The target was a bacterial antitoxin of the HicB family, from a toxin-antitoxin system.

Target sequence: MSDKYAYRVMWSEEDQEYVGLCAEFPSLSWLDKSQEAAFKGIRKLVAESIDDMKSHHETIPEPLSSKKFSGKFIVRVTPERHRELVLEAQENKVSLNRYVNDKLAGSGRRG

Starting nanobody sequence: DVQLQASGGGSVQAGGSLRLSCVASQNIDNAFRLGWYRQVPGSQRERVALIQYESIKYAGSVEGRFTISRDNAKNSIYLQMNNLKPEDSAVYYCRAAYYDSYWGQGTQVTVSS

The predicted pose of the binder on its target:
Amino acid sequence: MSDKYAYRVMWSEEDQEYVGLCAEFPSLSWLDKSQEAAFKGIRKLVAESIDDMKSHHETIPEPLSSKKFSGKFIVRVTPERHRELVLEAQENKVSLNRYVNDKLAGSGRRG
Amino acid sequence: DVQLQASGGGSVQAGGSLRLSCVASQNIDNAFRLGWYRQVPGSQRERVALIQYESIKYAGSVEGRFTISRDNAKNSIYLQMNNLKPEDSAVYYCRAAYYDSYWGQGTQVTVSS
């Protein structure tokens, strides 16, 4: 089960180490000094978390790779951003839905 | 939002001790990574100590002298600093990292020779 989870390893500038992450357990992460150690650490942490959840009869997260997705979801944005998206879609002569999809397919850079 | 209030800084002679405290406005139970960082003007903020679940790490420059701890009942994170050196002088920030990072406002530590 946990072998099918979406793990990743990223560099943390704040910690000057690698951080291991698991998409199905978004509250869990593990910092370590090498990519390999960060990966092993997050895998171990997830395994321990699963054992604890089983002992308390909690539901184990389903791997994202196994889930079915409809392609429909709801996101909340600020009223200002909503207005901007509507106006931009009109200027580009496309529906709001199509415009938002184009934006998602492009890159969203964050500072 | 989690608010973190850091305190306990001050001036001390080399060889002295200080204890920093950081109180959170919400639970800091086992789901968080908790840490202390320090910054000297003009430099990057550096990690001093980290509690990562049941694991504790220290920067090499403070290992053996500093001790990080937590008290979940008081929603508090501590940094006991012993055998202080002038190079430990900095603003110290506490951090609680989960999905988002929350930082305290900082507390100044000044160590005179």
């Amino acid at each position: 089960m946990s072998d099918k989870y979406a793990y990743r390893v990223m560099w943390s500038e704040e910690d000057q180490e690698y951080v291991g992450l698991c998409a199905e357990f978004p509250s869990l992460s593990w910092l370590d000094k090498s990519q390999e150690a960060a990966f092993k650490g997050i895998r171990k942490l997830v395994a321990e978390s699963i054992d604890d959840m089983k002992s308390h009869h909690e539901t184990i997260p389903e791997p994202l790779s196994s889930k079915k997705f409809s392609g429909k979801f709801i996101v909340r944005v600020t009223p200002e951003r909503h207005r901007e998206l509507v106006l931009e879609a009109q200027e580009n002569k496309v529906s709001l839905n199509r415009y938002v999809n184009d934006k998602l397919a492009g890159s969203g850079r964050r500072g | 939002d989690v608010q973190l209030q850091a305190s306990g800084g001050g001036s001390v002679q080399a060889g002295g001790s200080l204890r920093l405290s950081c109180v959170a406005s919400q639970n800091i139970d086992n789901a968080f990574r908790l840490g202390w960082y320090r910054q000297v003007p003009g430099s990057q903020r550096e990690r001093v100590a980290l509690i990562q679940y049941e694991s504790i790490k220290y920067a090499g420059s403070v290992e053996g002298r500093f001790t990080i701890s937590r008290d979940n009942a008081k929603n508090s994170i501590y940094l006991q600093m012993n055998n202080l050196k002038p190079e430990d002088s900095a603003v110290y920030y506490c951090r609680a990292a989960y999905y988002d990072s929350y930082w305290g406002q900082g507390t100044q530590v000044t160590v005179s020779s």

None of these binders was made or tested, so every structure and binding effect described here is a prediction.

## Round 1: R33H and Y99W

The R33H/Y99W variant's predicted affinity for the target decreased relative to its parent, the starting design. In that parent, R33 in CDR1 hydrogen-bonded to target S29 and lay against target L31, while Y99 in CDR3 rested on target P26. The variant could not be placed reliably on the target, leaving its contacts unknown. Histidine may have lacked arginine's reach, but the bulkier tryptophan could also have contributed.

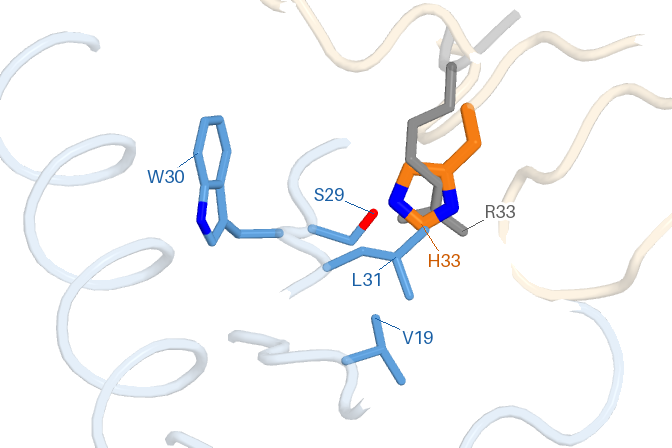
R33H near target V19, S29, W30 and L31, with the old side chain in gray, the new one in orange and target residues in blue. These views use one predicted model apiece and draw its polar contacts as dashes; only those that persist from model to model count as bonds in the text.

## Round 2: A31L and R95Q

With A31L and R95Q, predicted affinity diminished versus the parent. Binder A31 in CDR1 had only grazed target S27, whereas R95 in CDR3 had formed salt bridges with target E14 and D15. No dependable pose emerged for the variant. Glutamine can hydrogen-bond but carries no charge, so weaker attraction to this acidic loop was a plausible cause.

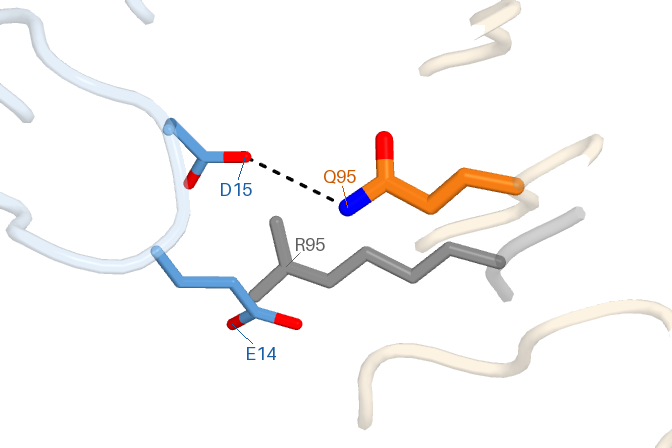
R95Q beside target E14 and D15.

## Round 3: Y53F and S101N

Benchmarked against the parent, the Y53F/S101N variant ranked far lower for predicted binding. Y53 in CDR2 had packed against target L28, W30 and L45 and hydrogen-bonded to the backbone of target S29. S101 in CDR3 had scarcely reached target E14. Phenylalanine keeps the ring and drops the hydroxyl, but with the variant's position uncertain, the contacts could not explain so large a fall.

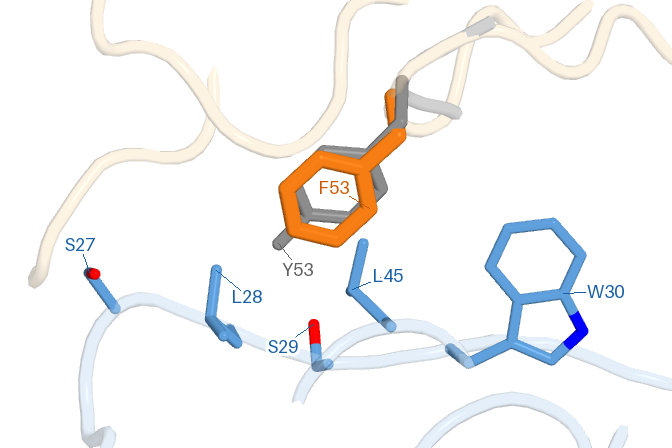
Y53F, laid onto the parent's pose, with target S27, L28, S29, W30 and L45.

## Round 4: R33H and K57I

In the predictions, R33H with K57I seemed to hurt binding badly. K57 in CDR2 had made salt bridges with target E17 and D32 and a hydrogen bond to the backbone of target L31, none of which an isoleucine side chain can supply. The variant had no reliable pose. Removing this lysine may have compounded any disturbance of binder R33's contacts with target S29 and L31.

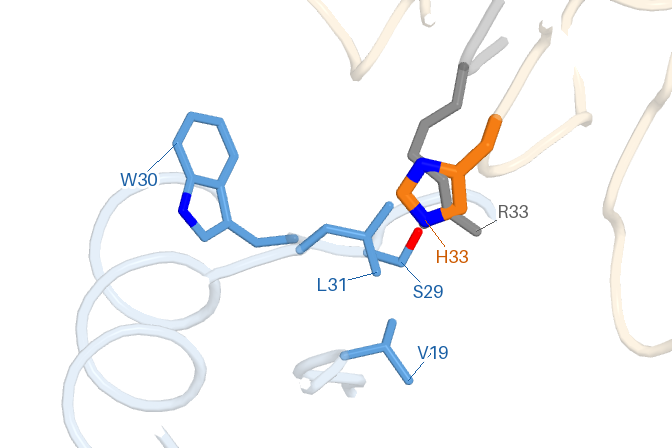
R33H with target V19, S29, W30 and L31.

## Round 5: Q52R and Y53D

The Q52R/Y53D variant's computed affinity decreased sharply. Q52 in CDR2 had lain against target W30 and L31 and hydrogen-bonded to the latter's backbone, next to the hydrophobic patch covered by binder Y53. The new contacts could not be established. Charged groups are costly to pull out of water, so two of them may have been a poor match for this largely nonpolar surface.

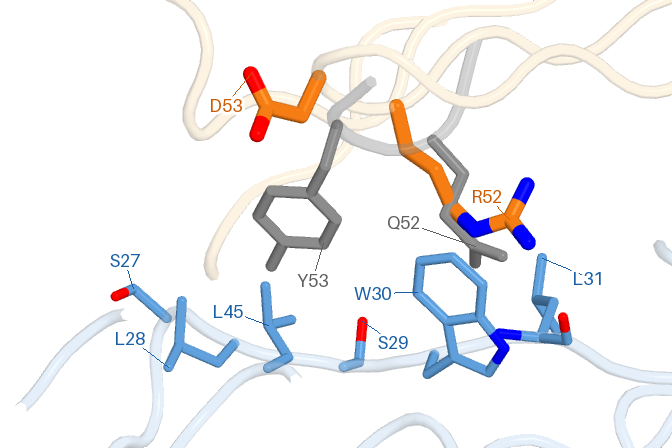
Q52R and Y53D, laid onto the parent's pose, near target L28, W30, L31 and L45.

## Round 6: R33L and Y98F

After R33L and Y98F, modelled affinity was lower than the parent's. Y98 in CDR3 had leaned on target S27, and binder R33 had hydrogen-bonded to target S29. Both changes removed polar groups facing these serines, and the variant found no convincing placement. Leucine's inability to make arginine's hydrogen bond was one possible reason, although the two effects could not be separated.

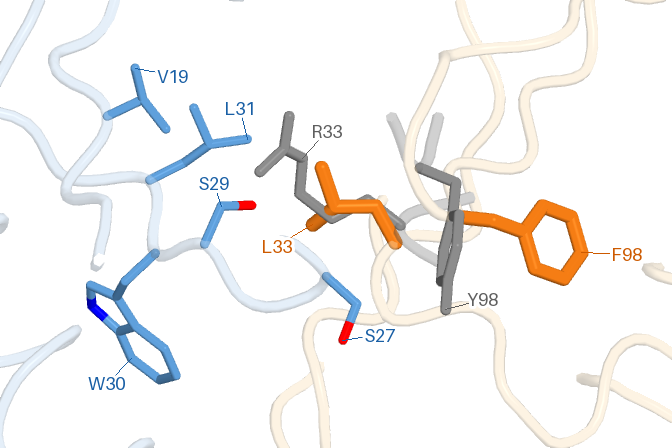
R33L and Y98F near target V19, S27, S29 and L31.

## Round 7: R33L and S55T

Set against the parent, the R33L/S55T variant ranked much lower for predicted binding. S55 in CDR2 had touched target W30, and threonine added only a methyl group there. Leucine again removed the arginine that met target S29 and L31. Without a trustworthy pose, it remained unclear why this pair fared worse than the previous one.

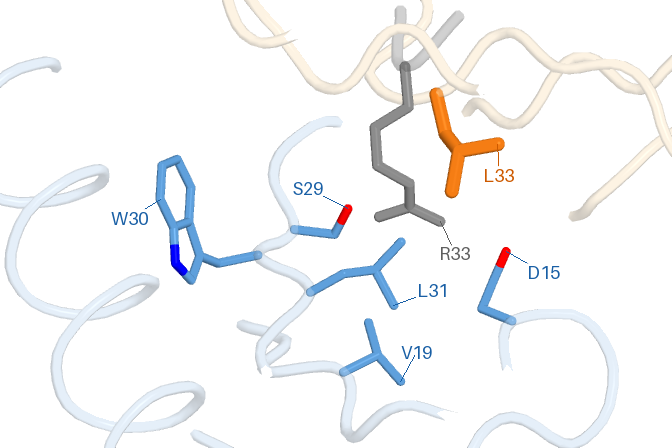
R33L with target D15, V19, S29, W30 and L31.

## Round 8: R33Q and Y53H

R33Q with Y53H appeared to hurt predicted binding. In the parent, binder R33 and Y53 both hydrogen-bonded to target S29 and packed on its hydrophobic neighbours. Glutamine and histidine can also form hydrogen bonds, yet the variant's binding geometry was unresolved. Keeping these two positions polar was apparently not enough.

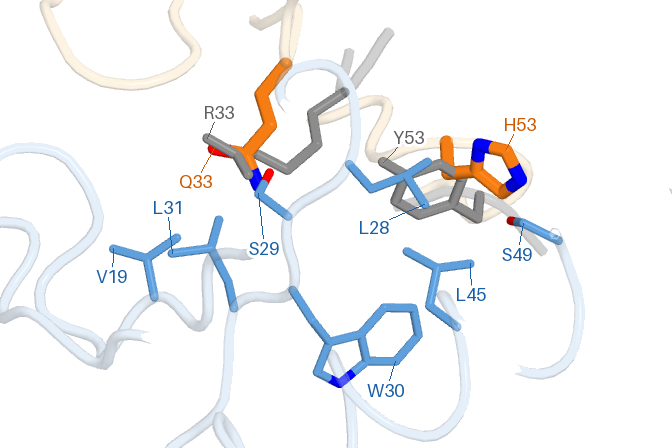
R33Q and Y53H near target L28, S29, W30, L31 and L45.

## Round 9: R33L and Y53G

The R33L/Y53G variant's expected affinity decreased. Glycine removed the ring that had covered target L28, W30 and L45, while leucine removed the group that had hydrogen-bonded to target S29. The variant could not be positioned with confidence. Every variant lacking binder R33 had so far lost ground, so this result said little about the glycine itself.

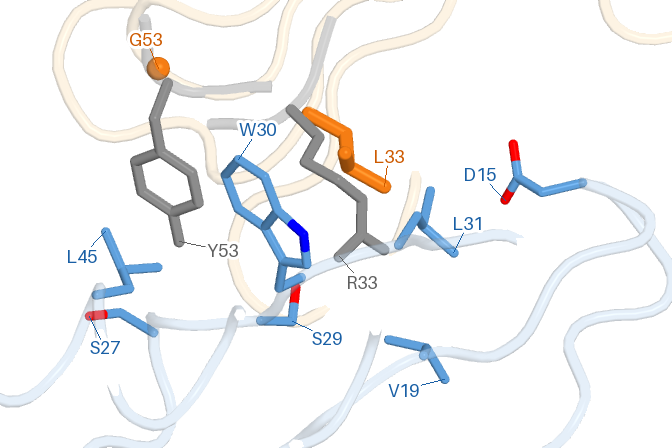
R33L and Y53G, laid onto the parent's pose, near target S29, W30, L31 and L45.

## Round 10: L50W and Y99F

With L50W and Y99F, predicted affinity fell far below the parent's. L50 in CDR2 had sat against target L31, a compact pairing of two leucines. Tryptophan may have been too large for that space, whereas phenylalanine retained a ring like the one that had met target P26. No reliable pose was available to check this, and the starting design remained the parent.

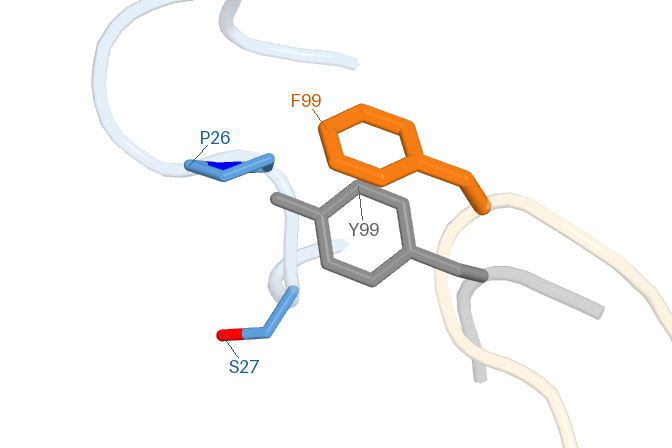
Y99F beside target P26 and S27.

## Round 11: E54G and Y99R

Compared with the parent, the E54G/Y99R variant ranked higher for predicted binding. Position 54 in CDR2 made no lasting target contact before or after, and binder R99 rested on target P26 as the tyrosine had. The contacts therefore did not explain the gain. Both changes made the binder more positive, which may have suited a target rich in acidic residues. Both were carried forward.

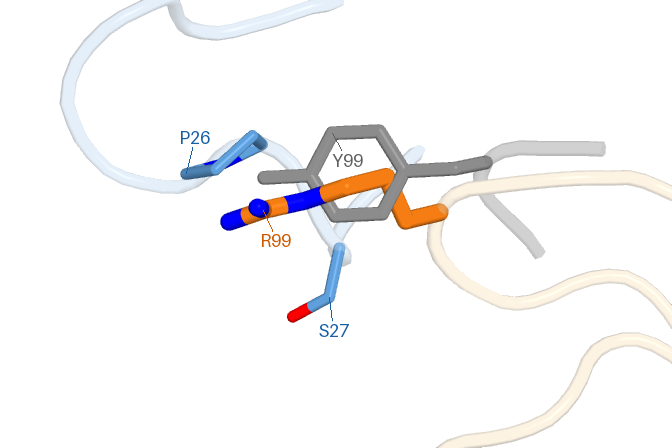
Y99R beside target P26 and S27.

## Round 12: R33L and G54D

As modelled, R33L with G54D seemed to hurt binding severely. In the new parent, binder R33 hydrogen-bonded to target S29 and packed against both it and target L31, while binder G54 had no steady partner. The variant lacked a credible pose. Besides giving up the arginine, it restored a negative charge to CDR2, so less favorable electrostatics may have added to the loss.

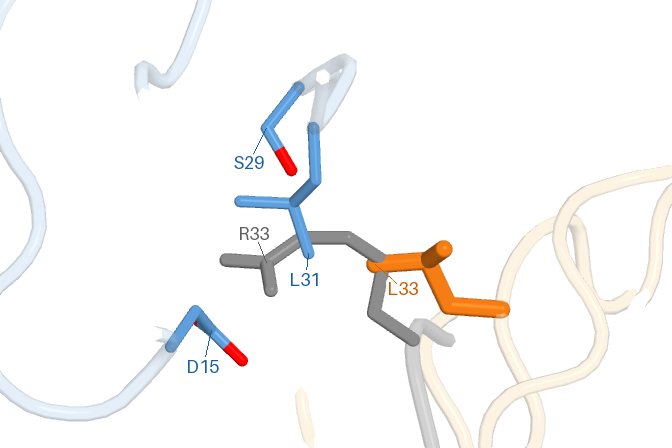
R33L with target D15, S29 and L31.

## Round 13: S55V and Y98G

The S55V/Y98G variant's predicted affinity increased. Binder S55 had only brushed target W30 in this parent, but valine packed against it, giving the ring a nonpolar partner. Binder G98 traded the tyrosine's packing on target S27 for glancing contacts with target L21, P26, S27 and S29.

CDR1 also engaged further: the A31 backbone hydrogen-bonded to target S27, F32 packed on that same serine, and R33 gained a salt bridge with target D15. Removing a bulky ring may have let the loops settle closer, though neither change was tried alone. This variant became the parent.

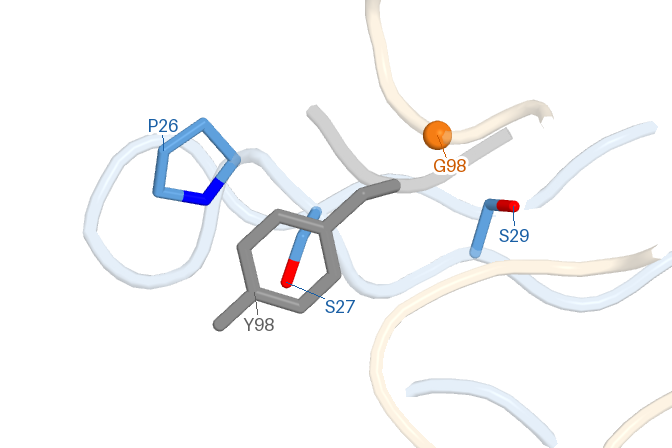
Y98G, with the earlier binder laid onto the new pose, near target P26, S27 and S29.

## Round 14: F32N and Q52G

After F32N and Q52G, computed affinity was greatly diminished versus the parent. Binder F32 had rested on target S27, and binder Q52 had packed along target W30 and L31 while bonding to the latter's backbone. The variant's placement was uncertain. Glycine left no side chain to hold that strand, a plausible cost, although the asparagine may have shared responsibility.

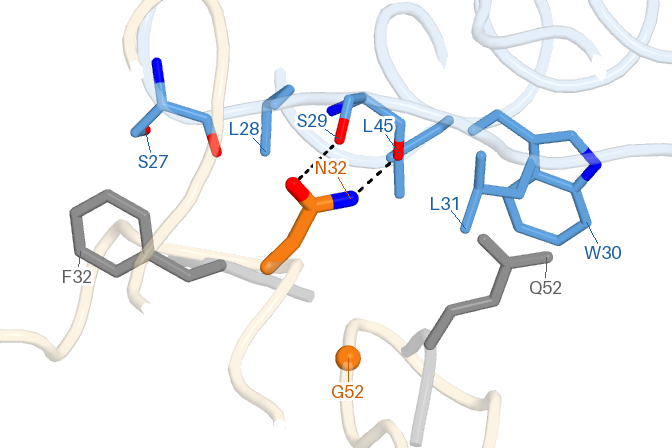
F32N and Q52G near target S27, S29, W30 and L31.

## Round 15: F32T and A97K

Benchmarked against the parent, the F32T/A97K variant ranked about equally for predicted binding. Binder F32 had packed on target S27, and A97 in CDR3 had skimmed target S27 and S29, but neither replacement held a steady contact. Also lost were the backbone hydrogen bonds from binder A31 to target S27 and from binder R99 to target P26, along with framework Y37's packing on target E14. The contacts did not show what offset these losses, and the parent was kept.

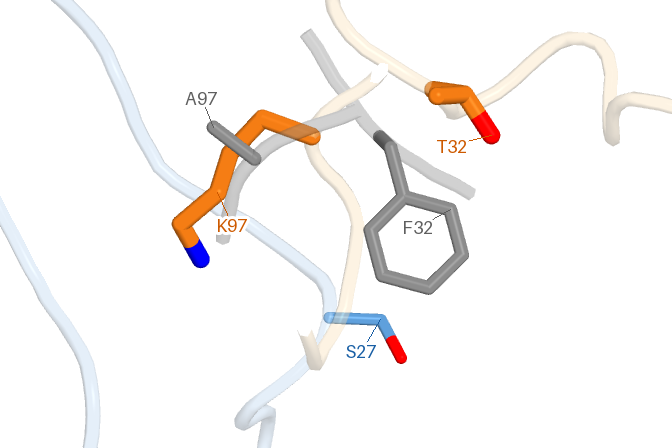
F32T and A97K beside target S27.

## Round 16: F32T and Y53G

F32T with Y53G seemed to help predicted binding. Binder T32 replaced the phenylalanine's packing on target S27 with a hydrogen bond to that residue's backbone. Binder G53 only grazed target W30 and L45, giving up the tyrosine's hydrophobic packing and its bonds to the backbone of target S27 and S29.

Meanwhile, binder A31 lost its bond to target S27 and came to rest on target L45. Binder R33 stopped packing on target S29, as did binder Y37 on target E14. Removing the tyrosine may have made room for CDR1 to approach the target helix, but only the pair could be credited. Both changes were kept.

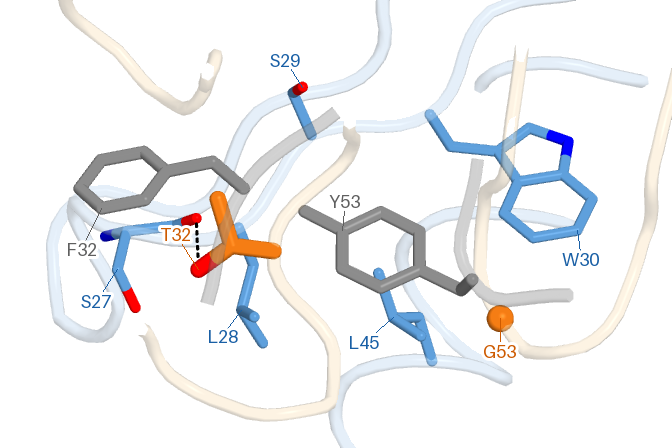
F32T and Y53G with target S27, L28, S29, W30 and L45.

## Round 17: R33Y and G53R

The R33Y/G53R variant's modelled affinity decreased steeply. Binder Y33 kept the contacts with target S29 and L31 but lost the salt bridge to target D15. Binder R53 lay on target W30 and paired with target E48, and framework Q44 and R47 added contacts along target E13 to D15.

However, binder A31, T32 and V55 lost their holds on target L45, S27 and W30, respectively. The larger side chains may have shifted the binder, with the new contacts failing to repay those lost.

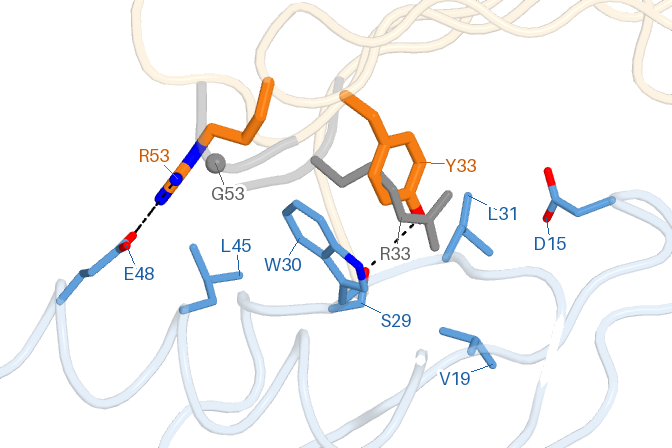
R33Y and G53R near target D15, S29, W30, L31 and E48.

## Round 18: T32N and R33L

With T32N and R33L, expected affinity dropped far below the parent's. Binder N32 hydrogen-bonded to the backbone of target S29 instead of S27 and packed against target L28, S29 and L45. Binder L33 still touched target L31 but had neither the salt bridge to target D15 nor the bond to target S29.

Binder A31 and V55 also lost their packing, and binder A97 its backbone bond to target S29. Together with the previous round, this suggested that position 33 needed charge as well as packing.

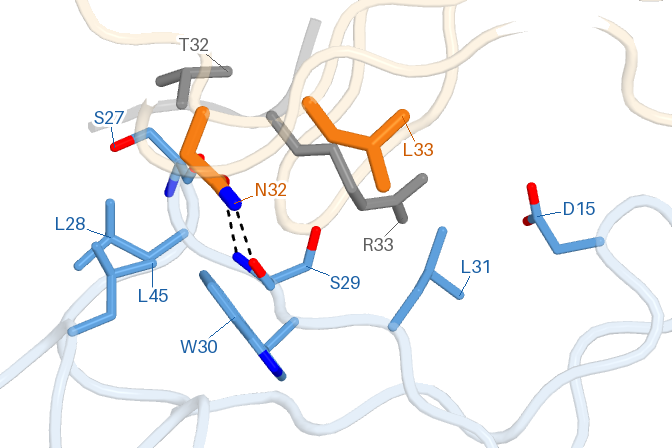
T32N and R33L near target D15, S27, S29, L31 and L45.

## Round 19: G98Y and R99Y

Against the parent, the G98Y/R99Y variant ranked lower for predicted binding. These changes restored the original CDR3 tyrosines. Binder Y98 packed on target P26 and S27, which glycine had only skimmed. Binder Y99 kept the arginine's packing and backbone bond with target P26, hydrogen-bonded to target R8 and reached target L21, C22 and A23.

Framework Y37 and R47 gained contacts at the target's acidic loop, but binder A31 left target L45 and binder V55 left target W30. A bulkier CDR3 may have improved its own fit at the other loops' expense. Neither change was kept.

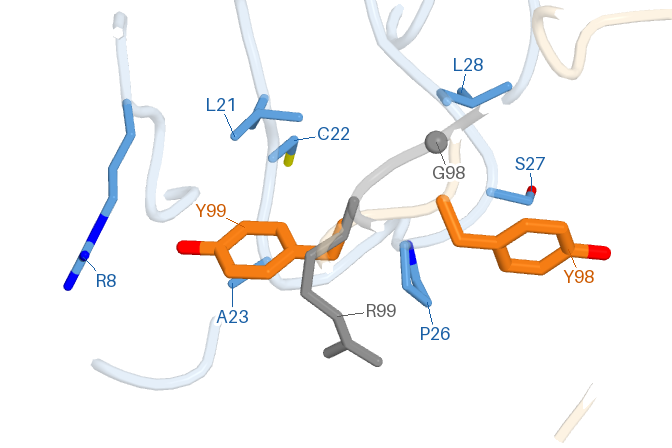
G98Y and R99Y near target R8, L21, A23, P26 and S27.

## The final design and what the predictions favored

The best design came from round 16 and carried F32T, Y53G, E54G, S55V, Y98G and Y99R. It ranked far above the starting design for predicted binding, and its interface was modelled with confidence.

Final sequence: DVQLQASGGGSVQAGGSLRLSCVASQNIDNATRLGWYRQVPGSQRERVALIQGGVIKYAGSVEGRFTISRDNAKNSIYLQMNNLKPEDSAVYYCRAAGRDSYWGQGTQVTVSS

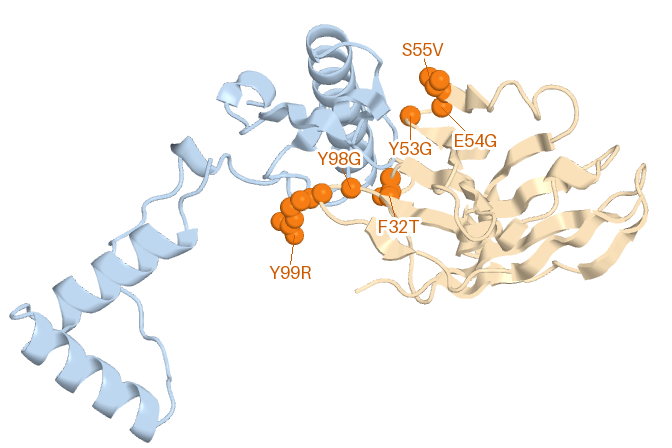
The final complex, with the target in pale blue, the binder in pale orange and side chains that differ from the start as orange spheres.

The predictions favored positive charge facing the target's acidic residues. Binder R33, R47 and R95 all formed salt bridges with target D15, and R47 also reached target E17. Framework Y37 hydrogen-bonded to target D15, and framework W103 rested on target E14. Binder R33 additionally engaged target S29 and L31, and every variant replacing it ranked lower, although each carried a second change.

Along the target's exposed strand, the predictions favored medium-sized side chains: binder L50 against target L31, binder V55 against target W30, and binder Q52 packing on both while bonding to the backbone. Hydrogen bonds involving backbone atoms extended the interface, linking binder T32, A97 and R99 to target S27, S29 and P26, respectively.

At binder positions 53 and 98, glycine was favored alongside T32 and V55, possibly because it left room for the loops to settle, with binder A31 against target L45. The predictions argued against removing the arginines that face target D15, trading away L50 or Q52, or adding bulk that wins local contacts while drawing the binder off target W30 and L45.